User: The target is RNA polymerase subunit sigma-24 from Chlorobaculum thiosulfatiphilum, possibly just one domain: MIEIKKTPMDLIDDIYSLAYWMTGNEKASNELVSTTCLNADLKAPETEVLKTFRECYLDAYGQSADLDIHETTENNGGLIESLRQWAADIKLSVLLSELTGMRHAQISDIIGKPVDTVRLWLFWGRKFFAHDNLMRASA

The starting minibinder is: SSSKLSSSETKKLLKIAAKLHKGYQQLEEVYLEIVDSDDEEDEELKEEMEELMEEIQDYMFEIEELIAN

How does it sit on the target?

Model: The model cannot place this two-helix binder reliably. All structures and binding changes here are computed, not measured. Each mutant builds on the current lead, initially the starting design.

User: Suppose someone swaps E to L at binder position 65. Is that an upgrade?

Model: No, a predicted downgrade. This removes a charge from the second helix, but neither version docks convincingly, so contacts cannot explain the loss.

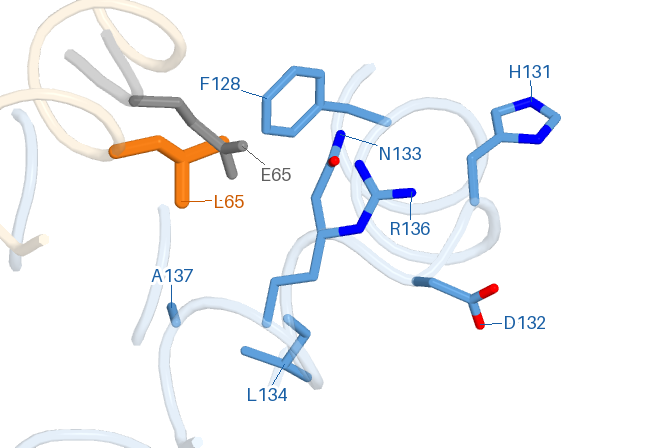
E to L at position 65 near target H131 and L134, with the old side chain gray, the new one orange and target residues blue. Here and below, any dashes link polar atoms that lie close in one sampled model; the text follows the consensus of the predictions, so the two can differ.

User: Do Y to M at position 31 and L to N at position 66 strengthen or weaken the complex?

Model: They weaken it in the model. The first helix loses a ring and the second a hydrophobic side chain, while placement remains uncertain.

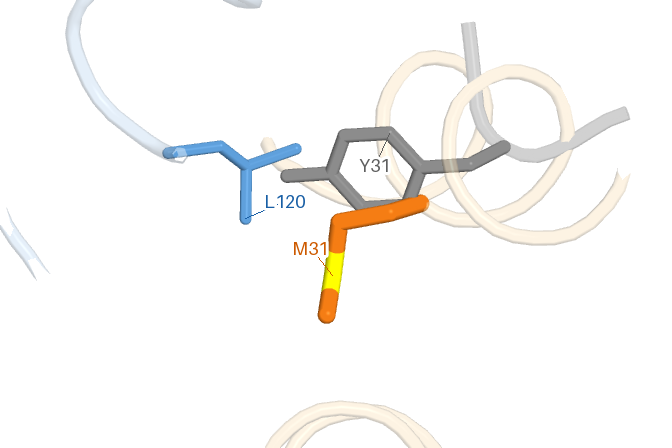
Y to M at position 31, with target L120.

User: How does I to L at position 67 rank against the current lead?

Model: Below it in predicted binding. Only the branching of a second-helix side chain changes, and there is no reliable pose to interpret.

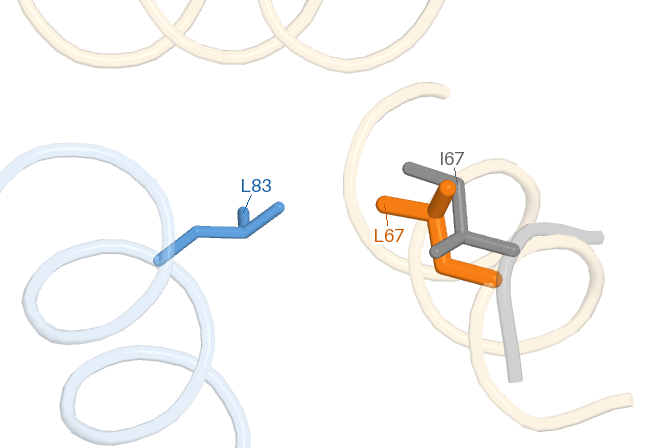
I to L at position 67 near target L83, with the old binder overlaid on the new pose.

User: Should I prioritize M to L at position 53?

Model: No, predicted binding falls. This second-helix residue becomes less flexible, but docking stays unresolved and the cause unclear.

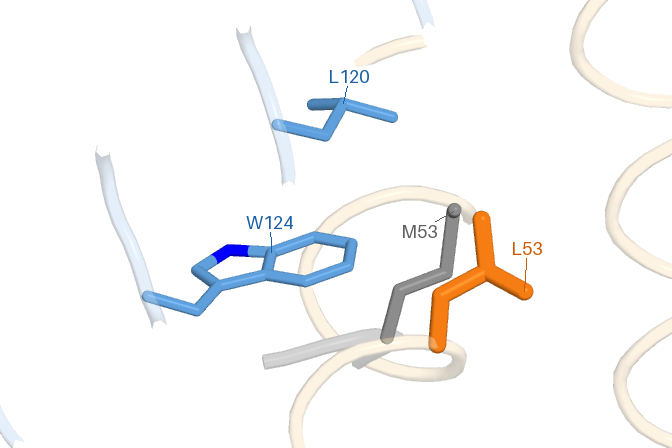
M to L at position 53, with target L120 and W124.

User: What's the likely effect of E to I at position 64 with A to Y at position 68?

Model: Likely a gain in binding, and this becomes the current lead. A credible pose appears, with both new second-helix residues against target L134 and binder Y68 also against target N133. Added hydrophobic surface may help, though the credit cannot be divided.

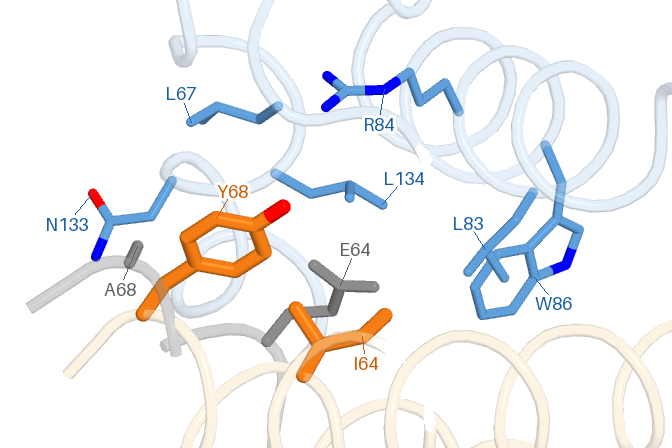
E to I at position 64 and A to Y at position 68, with target L83, N133 and L134.

User: Does the mutant with Y to S at position 24 and Q to E at position 57 outperform the current lead?

Model: No, it is predicted to underperform, and the pose becomes uncertain. Binder Y24, in the first helix, grazes target W86 and W121 in the lead, while binder Q57, in the second, hydrogen-bonds to that same W86. Removing a ring or adding charge beside these tryptophans could be responsible.

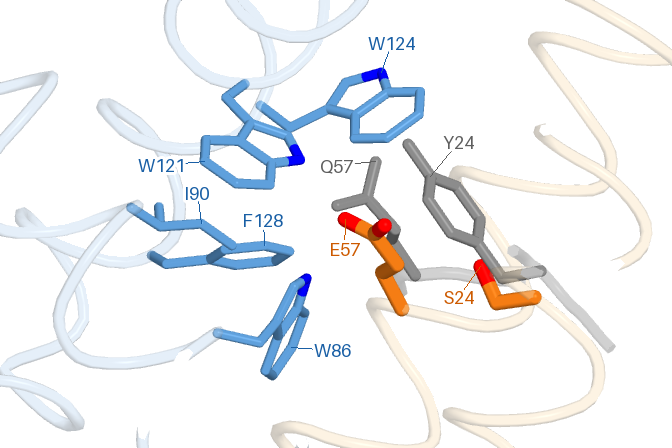
Y to S at position 24 and Q to E at position 57, with target W86 and W121.

User: Would Y to W at position 31 with Q to S at position 57 be an upgrade?

Model: Yes, a predicted upgrade, and both carry forward. The larger ring at 31 extends its contact from target L120 to D116 and T117 as well. Binder S57 gives up the hydrogen bond but nestles against target W86, W124 and F128, perhaps because a small residue lets the helix approach. Binder Y24 gains a hydrogen bond to target W121, and binder H21 one to target S82, while binder I64 leaves target L134. Neither mutation is tested alone.

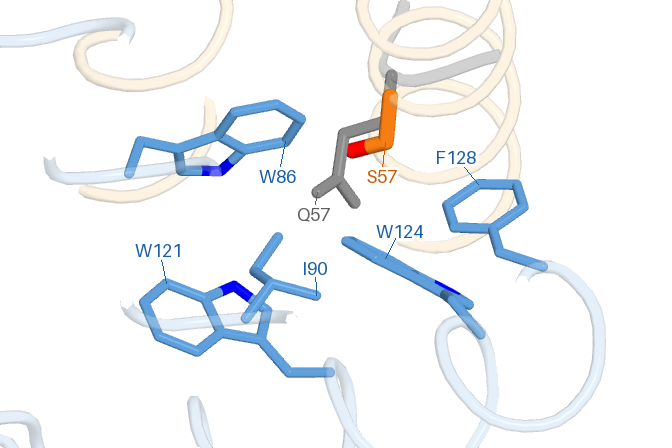
Q to S at position 57, with target W86, W124 and F128.

User: Do L to M at position 14 and E to D at position 50 strengthen the complex?

Model: They are predicted to weaken it. Position 14 still meets target L67 and I80, and position 50 target L120. However, binder Y24 and M53 lose target W124, suggesting a subtle shift in packing.

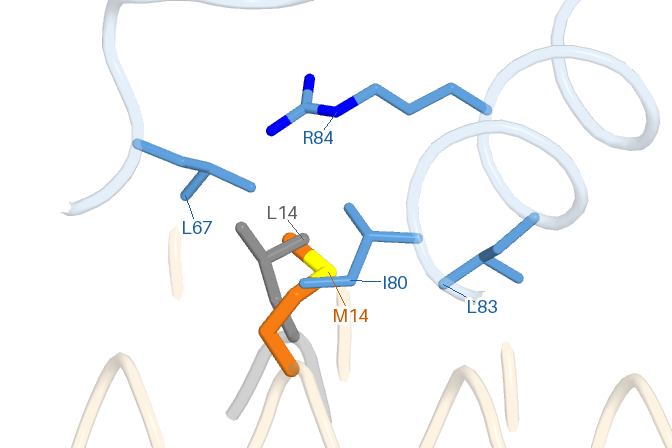
L to M at position 14, with target L67 and I80.

User: Where does Y to F at position 24 with M to F at position 53 rank?

Model: Far below the current lead in predicted binding, with no dependable pose. Both original residues rest on target W124. Phenylalanine cannot make tyrosine's hydrogen bond to target W121, and a rigid ring at 53 may crowd the site; either could matter.

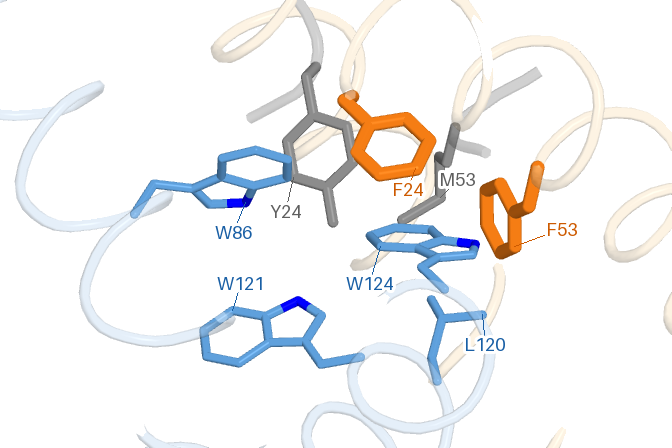
Y to F at position 24 and M to F at position 53, with target W121 and W124.

User: Should I prioritize A to S at position 17 with E to Y at position 65?

Model: No, expected binding drops. Binder Y65 reaches target M135, where glutamate has no lasting contact. But the more polar S17 only brushes target L83, which alanine packs against, and binder H21 loses its hydrogen bond to target S82.

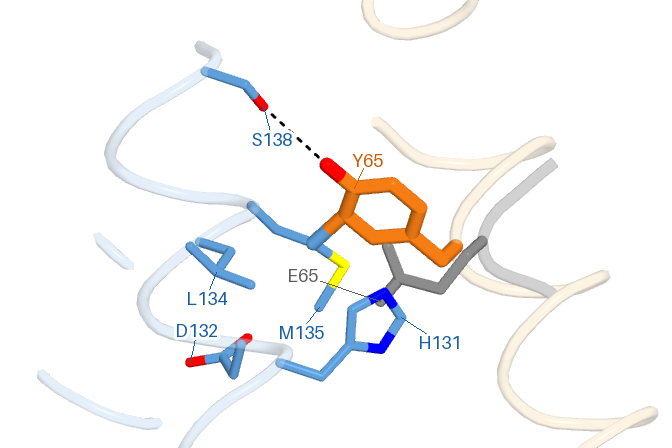
E to Y at position 65, with target L134 and M135.

User: What's the likely effect of H to I at position 21 with M to F at position 60?

Model: Likely a large loss in binding, and the model can no longer settle on a pose. In the lead, binder H21 contacts target S82, L83 and W86, and binder M60 also touches that tryptophan. Branched isoleucine or bulky phenylalanine may fit poorly there.

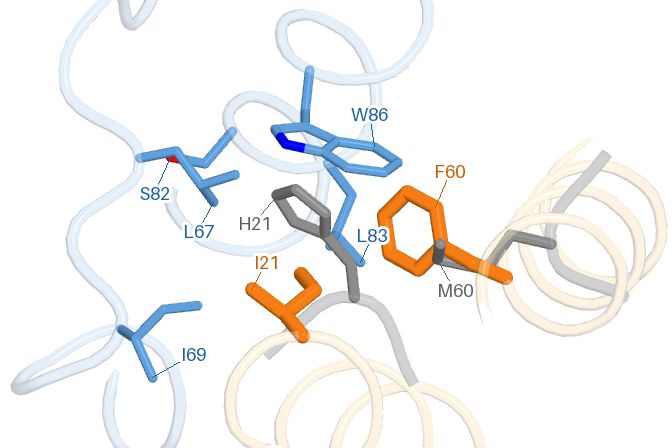
H to I at position 21 and M to F at position 60, with target S82, L83 and W86.

User: Does E to Q at position 50 with E to Y at position 65 outperform the current lead?

Model: No, predicted binding is on par, so the lead stays. Binder Q50 keeps the contact with target L120, and binder Y65 now touches target N133. Tyrosine seems tolerated here, hinting that serine at 17 explains the earlier loss.

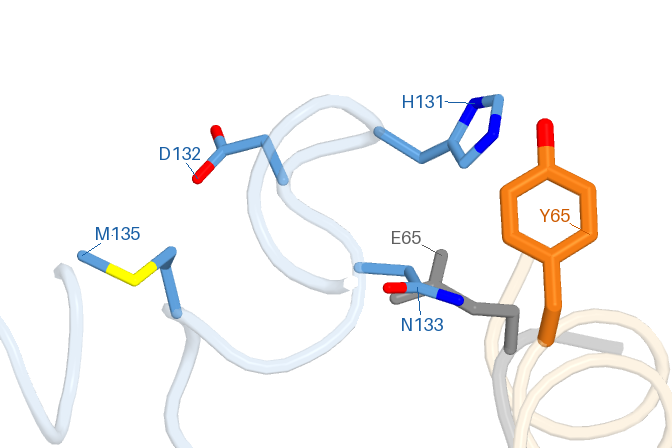
E to Y at position 65, with target N133 and M135.

User: Is K to Y at position 15 with L to D at position 32 an upgrade?

Model: No, a modelled downgrade. Position 15 keeps touching target N76, but position 32 trades packing on target P114 for a glancing contact with T117. Replacing that nonpolar contact with a charge plausibly hurts.

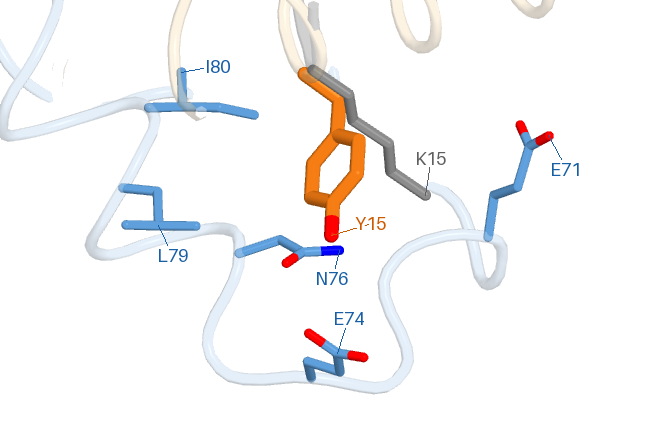
K to Y at position 15, with target N76 and L79.

User: Does H to M at position 21 strengthen or weaken the complex?

Model: It strengthens it greatly in the prediction and joins the current lead. Methionine loses the hydrogen bond to target S82 but still lies against S82, L83 and W86. Binder Y24 gains a hydrogen bond to target W86, and binder M60 reaches target L83. A flexible, unbranched nonpolar chain seems to suit this patch, which would also fit the loss in the mutant carrying isoleucine.

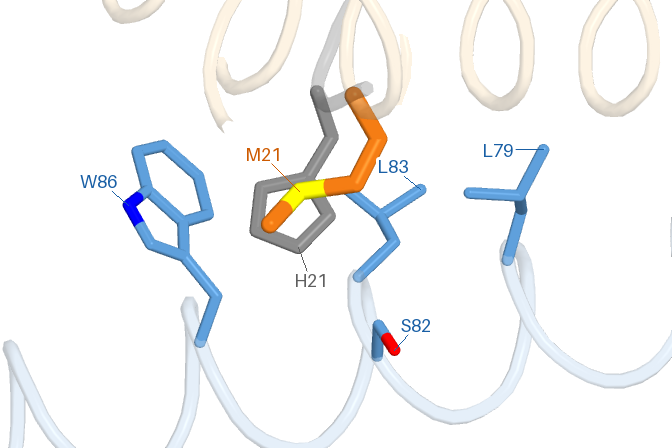
H to M at position 21, with target S82, L83 and W86.

User: How does F to L at position 61 with I to E at position 64 rank?

Model: Below the current lead, as computed. Binder F61 spans target W86, A87, I90, F128 and F129, whereas leucine misses I90 and F129. Binder E64 keeps isoleucine's contact with target L83 and adds a salt bridge to target R84. Either mutation could account for the drop.

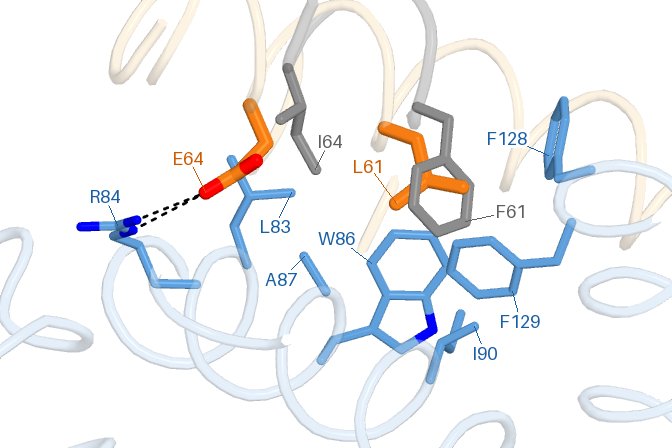
F to L at position 61 and I to E at position 64, with target R84, I90 and F129.

User: Should I prioritize I to E at position 64 alone?

Model: No, predicted binding falls despite the salt bridge to target R84. Covering target L83 with a hydrophobic side chain is apparently worth more. The previous loss therefore cannot be pinned on leucine at 61.

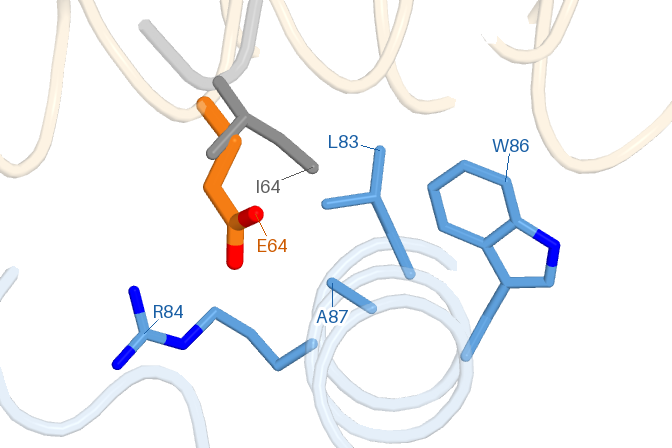
I to E at position 64, with target L83 and R84.

User: What's the likely effect of M to G at position 60?

Model: Likely a large loss in binding. Methionine's packing on target L83 and W86 disappears, as does the hydrogen bond from binder Y24 to target W86. Glycine probably leaves a gap and may loosen the helix.

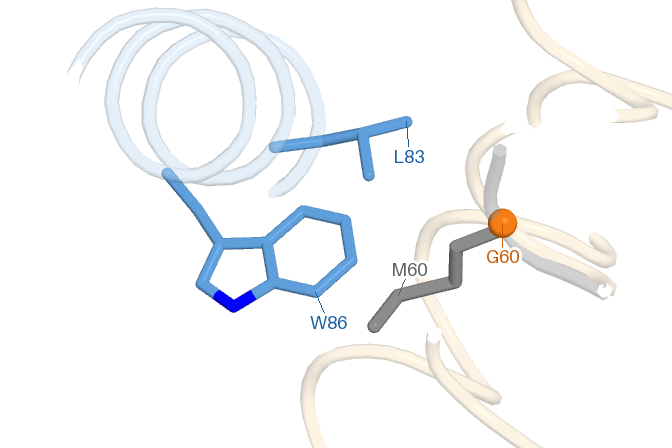
M to G at position 60, with target L83 and W86.

User: Does V to E at position 30 with I to E at position 64 outperform the current lead?

Model: No, it is expected to underperform. Neither residue at 30, in the first helix, holds a contact with the target. Binder E64 again pairs with target R84, and since it lowers predicted binding alone, it could explain this result.

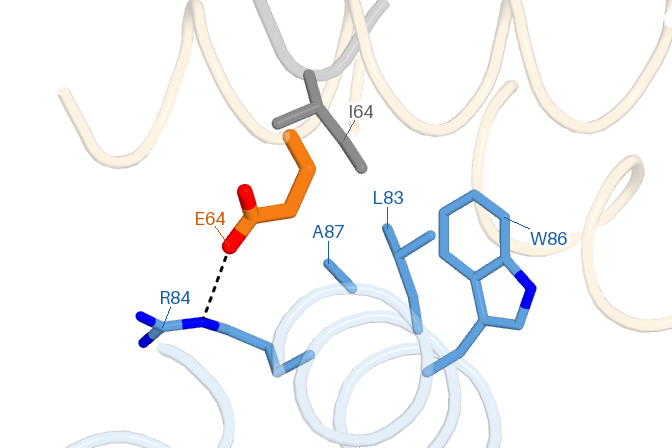
I to E at position 64, with target L83, R84 and A87.

User: Which design is best overall?

Model: The one carrying M21, W31, S57, I64 and Y68, predicted to bind far better than the start and with a confidently modelled interface: SSSKLSSSETKKLLKIAAKLMKGYQQLEEVWLEIVDSDDEEDEELKEEMEELMEEISDYMFEIIELIYN

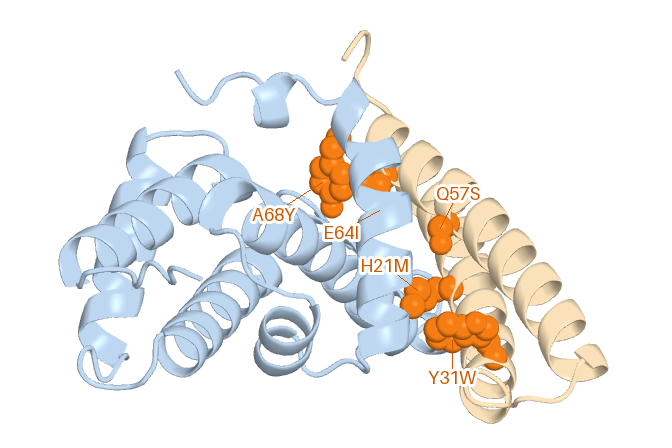
The final complex, with the target pale blue, the binder pale orange and side chains that differ from the start as orange spheres.

User: What does this target want from a binder?

Model: The predictions favor hydrophobic packing around target L83 and W86: flexible methionines at binder positions 21 and 60, and isoleucine at 64. Evidence is firmest there, because each is tested alone.

The best model also has binder F61 across the target's I90, F128 and F129, a small S57 beside its aromatic rings, Y24 hydrogen-bonding to its W86 and W121, and W31 covering its D116, T117 and L120. At the rim, binder E54 and D58 form salt bridges with target K127.

The predictions argue against glycine at 60 and glutamate at 64. With less certainty, since these mutations come in pairs, they also disfavor replacing Y24, isoleucine at 21, phenylalanine at 53 or 60, serine at 17, and a negative charge at 32 or 57. Overall, they favor close nonpolar fit over an extra hydrogen bond or salt bridge.